This site poses a problem of mixed chemistry. A binder must satisfy the backbone hydrogen-bonding groups of an exposed β-strand while accommodating its hydrophobic, polar and charged side chains, along with those of a neighbouring helix. The target is an NTF2 fold domain-containing protein from Burkholderiales, and the design is an 85-residue minibinder.

Target sequence: MEISNIVHSEKMAAELAEVYIANIYGQKAAERQKPYLVTQVDGYWQVIGGMHKRQLGGTFEIHIAKDDGSILQLIHSR

Starting design: LDIDFSKAPDEMPYYSLDDMVRQLKEALGEDAEIVLVPRSPNIVTAFVHVKRENYTGNLRAVYELDPETGIARLIDYRDRIVKNQ

Folding the sequences together gives this model.
Amino acid sequence: MEISNIVHSEKMAAELAEVYIANIYGQKAAERQKPYLVTQVDGYWQVIGGMHKRQLGGTFEIHIAKDDGSILQLIHSR
Amino acid sequence: LDIDFSKAPDEMPYYSLDDMVRQLKEALGEDAEIVLVPRSPNIVTAFVHVKRENYTGNLRAVYELDPETGIARLIDYRDRIVKNQ
């Protein structure tokens, strides 16, 4: 197991994003925006919440470092 | 994160724009730099900037003012938090 590259997959990035969003903005905010769109970018994972029909409110976008799982950037509307 | 904009009030009683700034600082931190921009008699936008050890954040919060009740209600919210280099 490498000390770096802790967030090694799209699945892990999505799960970690859920934990972050739930703890920062609430469990309902995290659940409402599923499924998440995960994109691999240089050095980080971009995870974007989805917007569903009949829901008013914004989405999140979070950038999670591949190496250590830290939050590099977070944007949220509500 | 060392910034938490989710503490912005959903509703706040207000007497003046200065009173709104005081309440926003109370909720978001005394180190917050806040500018209120009136958009109309009943709409004010708060731009909040916070720089802390690990993160820098900006919040744009739009409040609708109800002069009959004296209550400002949050009607639009967007934050952006970025890790310091």
């Amino acid at each position: 197991m490498e000390i770096s590259n802790i967030v090694h997959s799209e699945k892990m990035a999505a799960e970690l994003a859920e934990v972050y969003i739930a703890n920062i903005y609430g469990q309902k905010a995290a659940e409402r925006q599923k499924p998440y769109l995960v994109t691999q970018v240089d050095g980080y994972w971009q995870v974007i919440g989805g917007m569903h029909k009949r829901q008013l409110g914004g989405t999140f976008e979070i950038h999670i470092a591949k190496d250590d799982g830290s939050i590099l950037q977070l944007i949220h509307s509500r | 994160l060392d910034i938490d904009f989710s503490k912005a009030p959903d509703e706040m009683p207000y007497y003046s724009l200065d009173d709104m700034v005081r309440q926003l600082k109370e909720a978001l931190g005394e180190d917050a730099e806040i500018v209120l921009v009136p958009r109309s008699p009943n709409i004010v936008t708060a731009f909040v900037h916070v720089k802390r050890e690990n993160y820098t954040g900006n919040l744009r919060a739009v409040y609708e003012l109800d002069p009959e009740t004296g209550i400002a209600r949050l009607i639009d919210y967007r934050d952006r938090i970025v890790k310091n280099q």

All structures and effects on binding described here are computed predictions, not laboratory measurements.

The site comprises target residues S70 to R78, most of them in the strand, and the helical residues I24 and Y25. In the starting design, Y77, D79, I81 and K83 of the binder's fifth strand pair backbone to backbone with target R78, H76, L74 and L72, respectively. Both chains have an L74 and an R78, so these are always identified by chain.

## Trial 1: position 79

The mutation is D to E at position 79, in the fifth strand. D79 hydrogen-bonds to target Y25 and to the backbone of target H76. With this change, predicted binding goes up.

E79 retains the bond to Y25 and the backbone pairing with H76, and now also packs against both target residues. The extra methylene probably gives the side chain enough reach to lie against their rings. The mutation is carried forward.

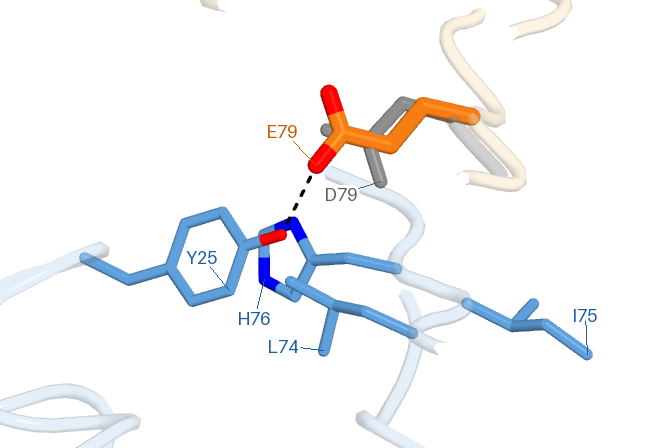
D to E at position 79, with the old side chain in gray, the new one in orange, and target Y25, L74, I75 and H76 in blue. Only one of the repeated predictions is pictured each time, with dashes for its possible hydrogen bonds; only those that persist from model to model count as bonds in the text.

## Trial 2: position 46

A to V at position 46 enlarges a third-strand residue that has no stable contact with the target. For this variant, predicted affinity stays level with the best design so far.

V46 does not engage the target either, which likely explains why the added bulk matters little. A46 is retained.

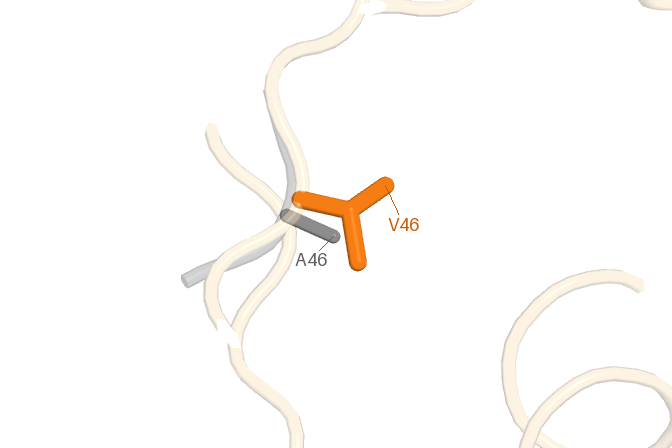
A to V at position 46, with no target residue near enough to show.

## Trial 3: positions 7 and 83

K to G at position 7 is combined with K to R at position 83. K7 lies in a loop and makes no lasting target contact. K83, in the fifth strand, hydrogen-bonds to target S70 and both pairs with and packs against target L72. If these mutations are made, binding is predicted to be better.

G7 remains out of contact and R83 repeats the interactions of the lysine, so the contacts do not explain the gain. Glycine may relax the loop, or arginine may offer better hydrogen-bond geometry, but neither mutation is tested alone. Both are carried forward.

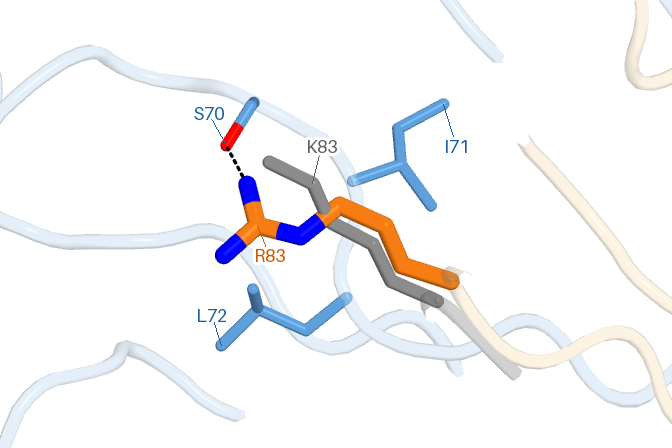
K to R at position 83, beside target S70, I71 and L72.

## Trial 4: position 8

A to V at position 8 alters a loop residue whose backbone hydrogen-bonds to target R78. In predicted binding, the comparison with the best design so far is a tie.

V8 makes the same bond, as is reasonable for an interaction that does not involve its side chain. A8 stays.

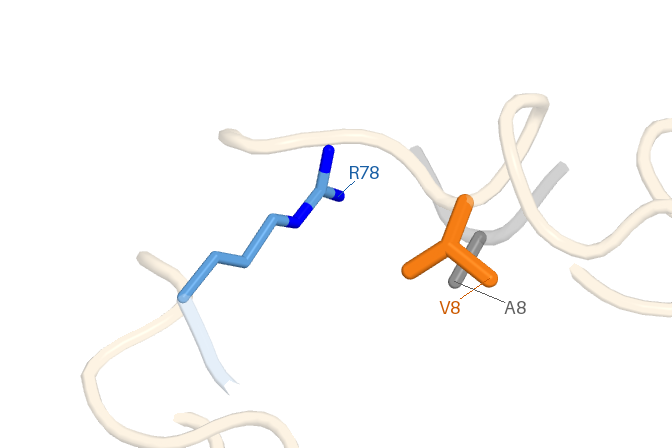
A to V at position 8, near target R78.

## Trial 5: positions 6 and 10

Two loop mutations come together, S to I at position 6 and D to E at position 10. S6 only grazes target R78, whereas D10 forms a salt bridge with it. The model suggests that the pair hinders recognition of the target.

I6 packs against target I24 and Y25, and E10 preserves the salt bridge. Binder L74 gains packing and a backbone hydrogen bond with target R78, and binder Y77 gains a hydrogen bond to target H76. These added contacts do not account for the loss. The loop may rearrange at some cost, and either mutation could be responsible. Neither is kept.

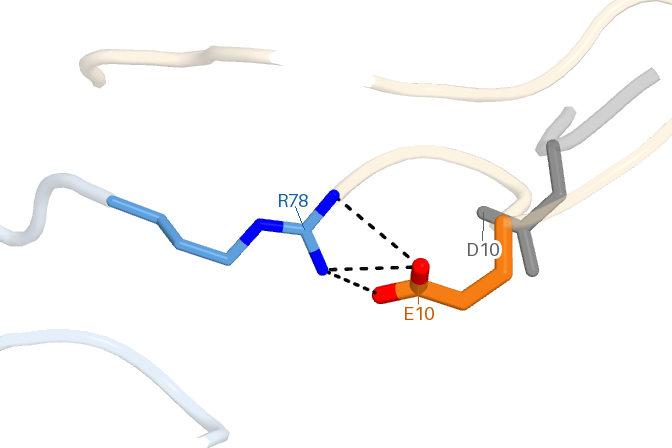
D to E at position 10, shown with target R78.

## Trial 6: positions 16 and 23

S to D at position 16, in a loop, accompanies Q to E at position 23, in the first helix. Neither original residue has a persistent target contact. Versus the best design so far, the variant is predicted to be an equally good binder.

Neither new carboxylate engages the target, so the extra negative charge is probably too remote to matter. The mutations are not adopted.

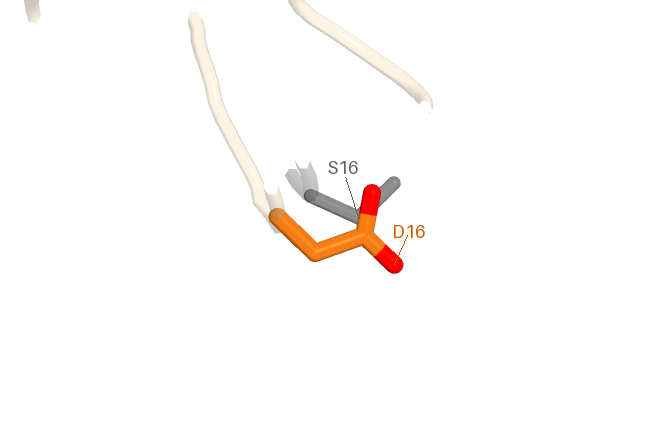
S to D at position 16, with no target residue close enough to draw.

## Trial 7: positions 1 and 10

The mutations are L to R at position 1 and D to R at position 10, both in loops. L1 rests against target I24, and D10 makes the salt bridge with target R78. Predicted binding goes down sharply.

The variant cannot be placed reliably on the target, so its contacts are unknown. Plausibly, R1 brings a charge to a hydrophobic patch while R10 turns attraction to target R78 into repulsion, although their shares cannot be separated. Both mutations are discarded.

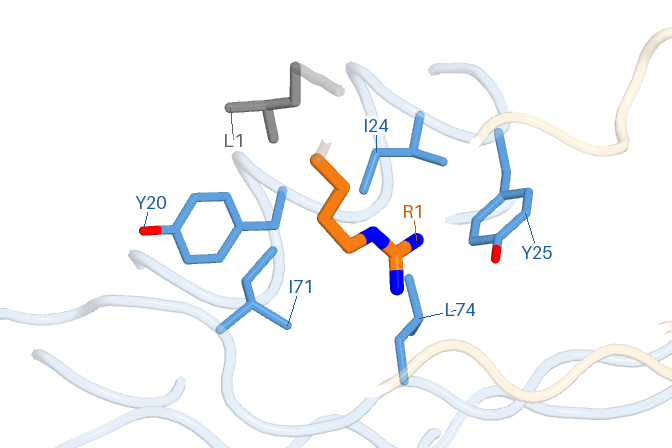
L to R at position 1, with the variant overlaid on the earlier design's pose beside target Y20, I24, Y25, I71 and L74.

## Trial 8: position 10

D to W at position 10 replaces the loop's salt-bridge partner for target R78 with a large aromatic residue. For this variant, computed affinity falls relative to the best design so far.

W10 packs against target R78, but the salt bridge is gone. An indole can interact favorably with arginine, yet here it appears to be a poor substitute for an opposite charge. D10 is retained.

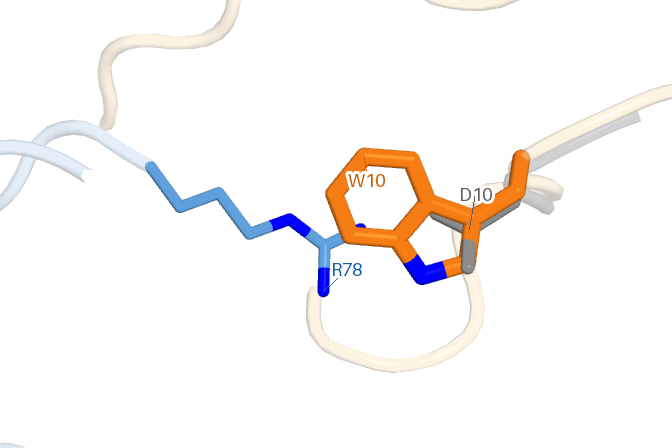
D to W at position 10, next to target R78.

## Trial 9: position 55

Y to I at position 55 changes a fourth-strand residue that packs against target I71 and hydrogen-bonds to its backbone. If this mutation is made, binding is expected to be far poorer.

I55 has no stable target contact. Binder L1 also loses its packing with target I24, and binder R83 exchanges its hydrogen bond to target S70 for one to the backbone of target I71. Isoleucine lacks both the reach and the hydroxyl of tyrosine, and the wider changes suggest that Y55 helps to seat this end of the interface. Y55 stays.

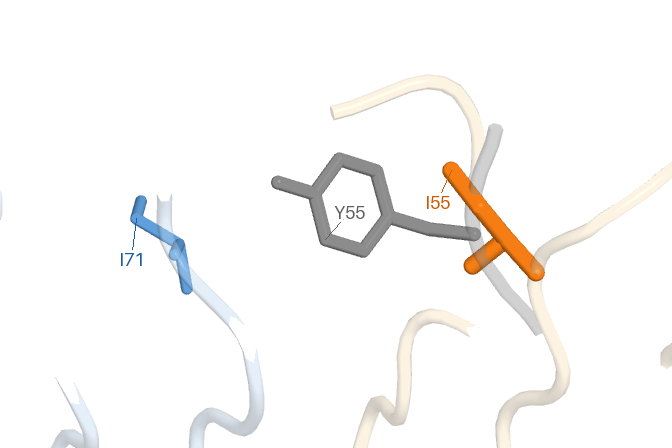
Y to I at position 55, shown with target I71.

## Trial 10: position 79

The mutation is E to M at position 79. In the fifth strand, E79 hydrogen-bonds to target Y25, pairs with the backbone of target H76 and packs against both. In modelled binding, neither the variant nor the best design so far has the advantage.

M79 gives up the Y25 contacts but keeps the backbone pairing and lies against target L74 and H76. Binder R80 also gains packing with target Q73. Nonpolar contact seems to offset the lost hydrogen bond, implying that a negative charge is not essential here. E79 remains in place.

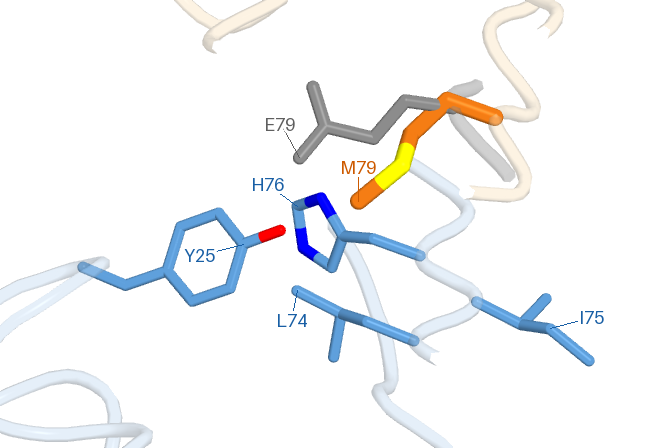
E to M at position 79, among target Y25, L74, I75 and H76.

## Trial 11: positions 21 and 23

V to A at position 21 is paired with Q to E at position 23. Both sites lie in the first helix, without lasting target contacts. The model suggests that these mutations do not affect recognition of the target.

A21 and E23 likewise stay off the interface, and the helix apparently tolerates both changes. Neither is carried forward.

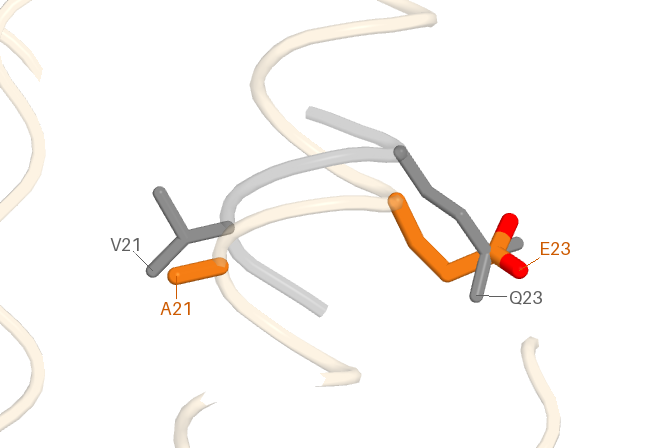
V to A at position 21 and Q to E at position 23, with no target residue within drawing range.

## Trial 12: position 78

R to I at position 78 places a β-branched side chain in the fifth strand, where binder R78 leans on target I75. Versus the best design so far, the variant is predicted to be a much weaker binder.

No dependable arrangement of the complex emerges, so there are no contacts to explain the loss. Although isoleucine might seem a natural partner for target I75, the contact may need the long, flexible stem of arginine, or its charge may matter. Binder R78 is kept.

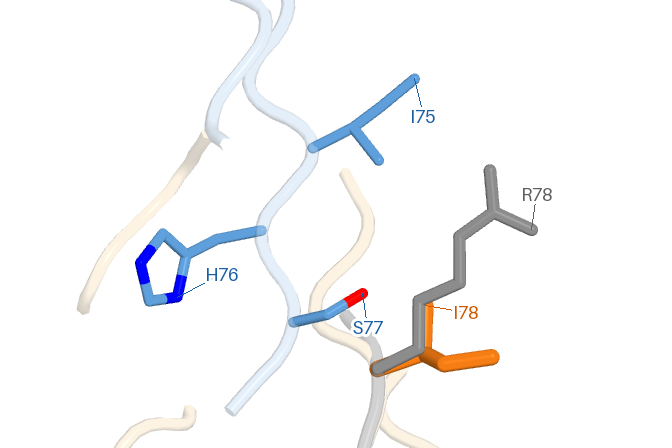
R to I at position 78, with the variant superimposed on the earlier design's pose near target I75, H76 and S77.

## Trial 13: positions 74 and 79

L to M at position 74 and E to Q at position 79 both fall in the fifth strand. Binder L74 only brushes target R78, while E79 packs against and hydrogen-bonds with target Y25 and H76. Computed binding goes down.

M74 remains marginal to the interface. Q79 keeps the hydrogen bonds and the packing with target H76, but no longer packs against target Y25. Unlike M79, it gains nothing in exchange, which may explain the decline, though an effect of M74 cannot be excluded. Neither mutation is kept.

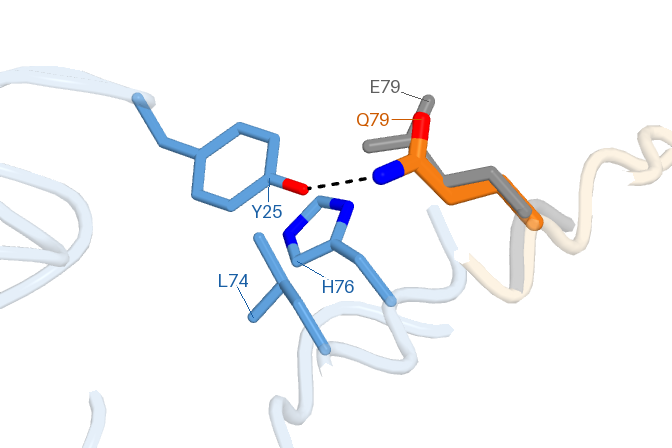
E to Q at position 79, beside target Y25, L74 and H76.

## Trial 14: positions 55 and 78

Y to I at position 55 is combined with R to T at position 78. In the fourth strand, Y55 contacts target I71 through packing and a hydrogen bond, and in the fifth, binder R78 lies against target I75. For this variant, predicted affinity falls far below that of the best design so far.

I55 again loses contact with the target, while T78 hydrogen-bonds to target S77 instead of packing with I75. The position 55 mutation causes a large loss by itself in trial 9, so it could suffice here, leaving the effect of threonine unresolved. Both are dropped.

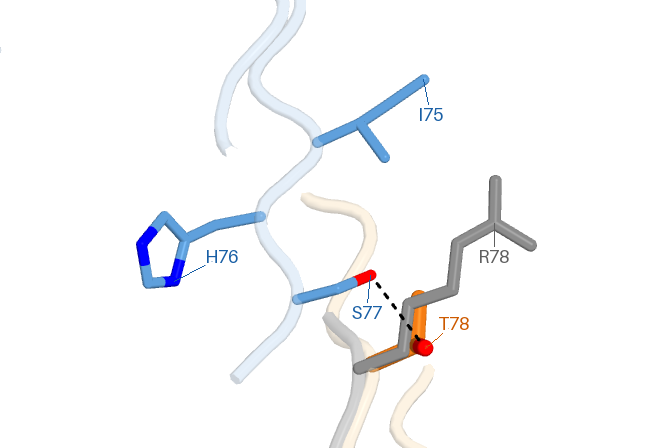
R to T at position 78, shown with target I75, H76 and S77.

## Trial 15: positions 10 and 79

The mutations are D to E at position 10 and E to R at position 79. From its loop, D10 forms the salt bridge with target R78, and from the fifth strand, E79 engages target Y25 and H76. If both are made, binding is expected to be much poorer.

The model finds no trustworthy placement for this variant. R79 may be too large for the space by target Y25 and H76, or its charge may be unfavorable near target R78. However, E10 also occurs in the unfavorable pair of trial 5, so neither mutation can be singled out. Neither is adopted.

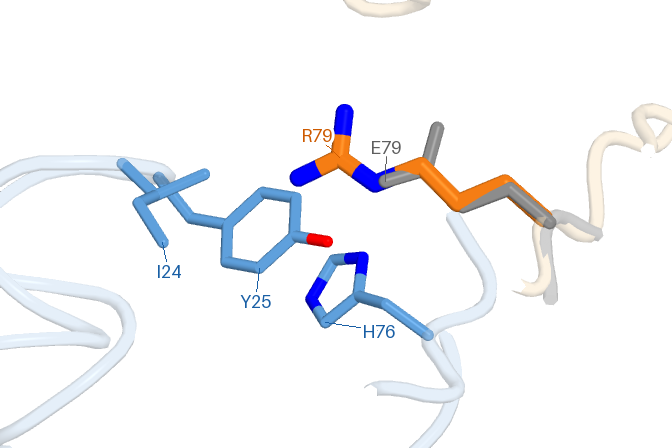
E to R at position 79, with the variant overlaid on the earlier design's pose beside target I24, Y25 and H76.

## Trial 16: positions 8 and 77

A to F at position 8, in a loop, accompanies Y to N at position 77, in the fifth strand. Both original residues hydrogen-bond to target R78 through their backbones, and Y77 also packs against it. In predicted binding, the advantage goes to the best design so far by a wide margin.

The complex is too uncertain for contacts to be assigned. Asparagine removes an aromatic surface and favors strands less than tyrosine does, while phenylalanine may crowd the loop. Either could be responsible, and both are discarded.

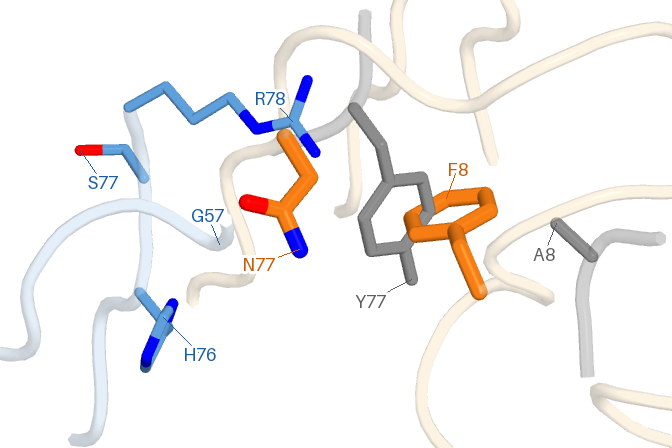
Y to N at position 77 and A to F at position 8, with target G57, H76, S77 and R78.

## Final design and preferences of the site

The best design overall comes from trial 3 and carries K to G at position 7, D to E at position 79 and K to R at position 83. It is predicted to bind far better than the starting design, with a confidently modelled interface.

Final design: LDIDFSGAPDEMPYYSLDDMVRQLKEALGEDAEIVLVPRSPNIVTAFVHVKRENYTGNLRAVYELDPETGIARLIDYRERIVRNQ

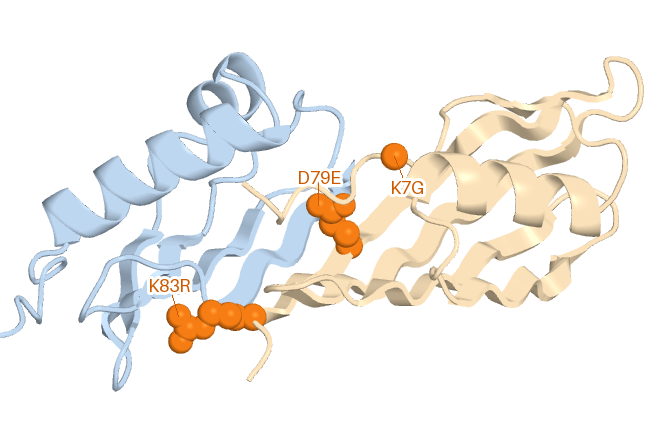
The whole final complex, with the target in pale blue, the binder in pale orange and the side chains that differ from the start as orange spheres.

The predictions favor a binder that pairs with the target strand through the backbones of positions 77, 79, 81 and 83. Position 79 does best with a side chain that reaches target H76 and also packs against target Y25 or L74, as glutamate and methionine do. Along the same strand, the favored design has aromatic Y77 against target R78, long arginines at 78 and 80 against target I75, and nonpolar I81 and V82 against target L74 and Q73. Binder R83 reaches target S70, although its benefit is not separated from that of G7.

Beyond this strand, the predictions favor tyrosine at position 55 for target I71 and aspartate at position 10 for target R78, with the binder's hydrophobic L1 and I3 covering target I24. They disfavor isoleucine at 55 or 78 and tryptophan at 10. Arginine at 1, 10 or 79, glutamate at 10, glutamine at 79 and asparagine at 77 also warrant caution, though each appears only alongside another mutation. The changes tried away from the interface at positions 16, 21, 23 and 46 offer no predicted gain.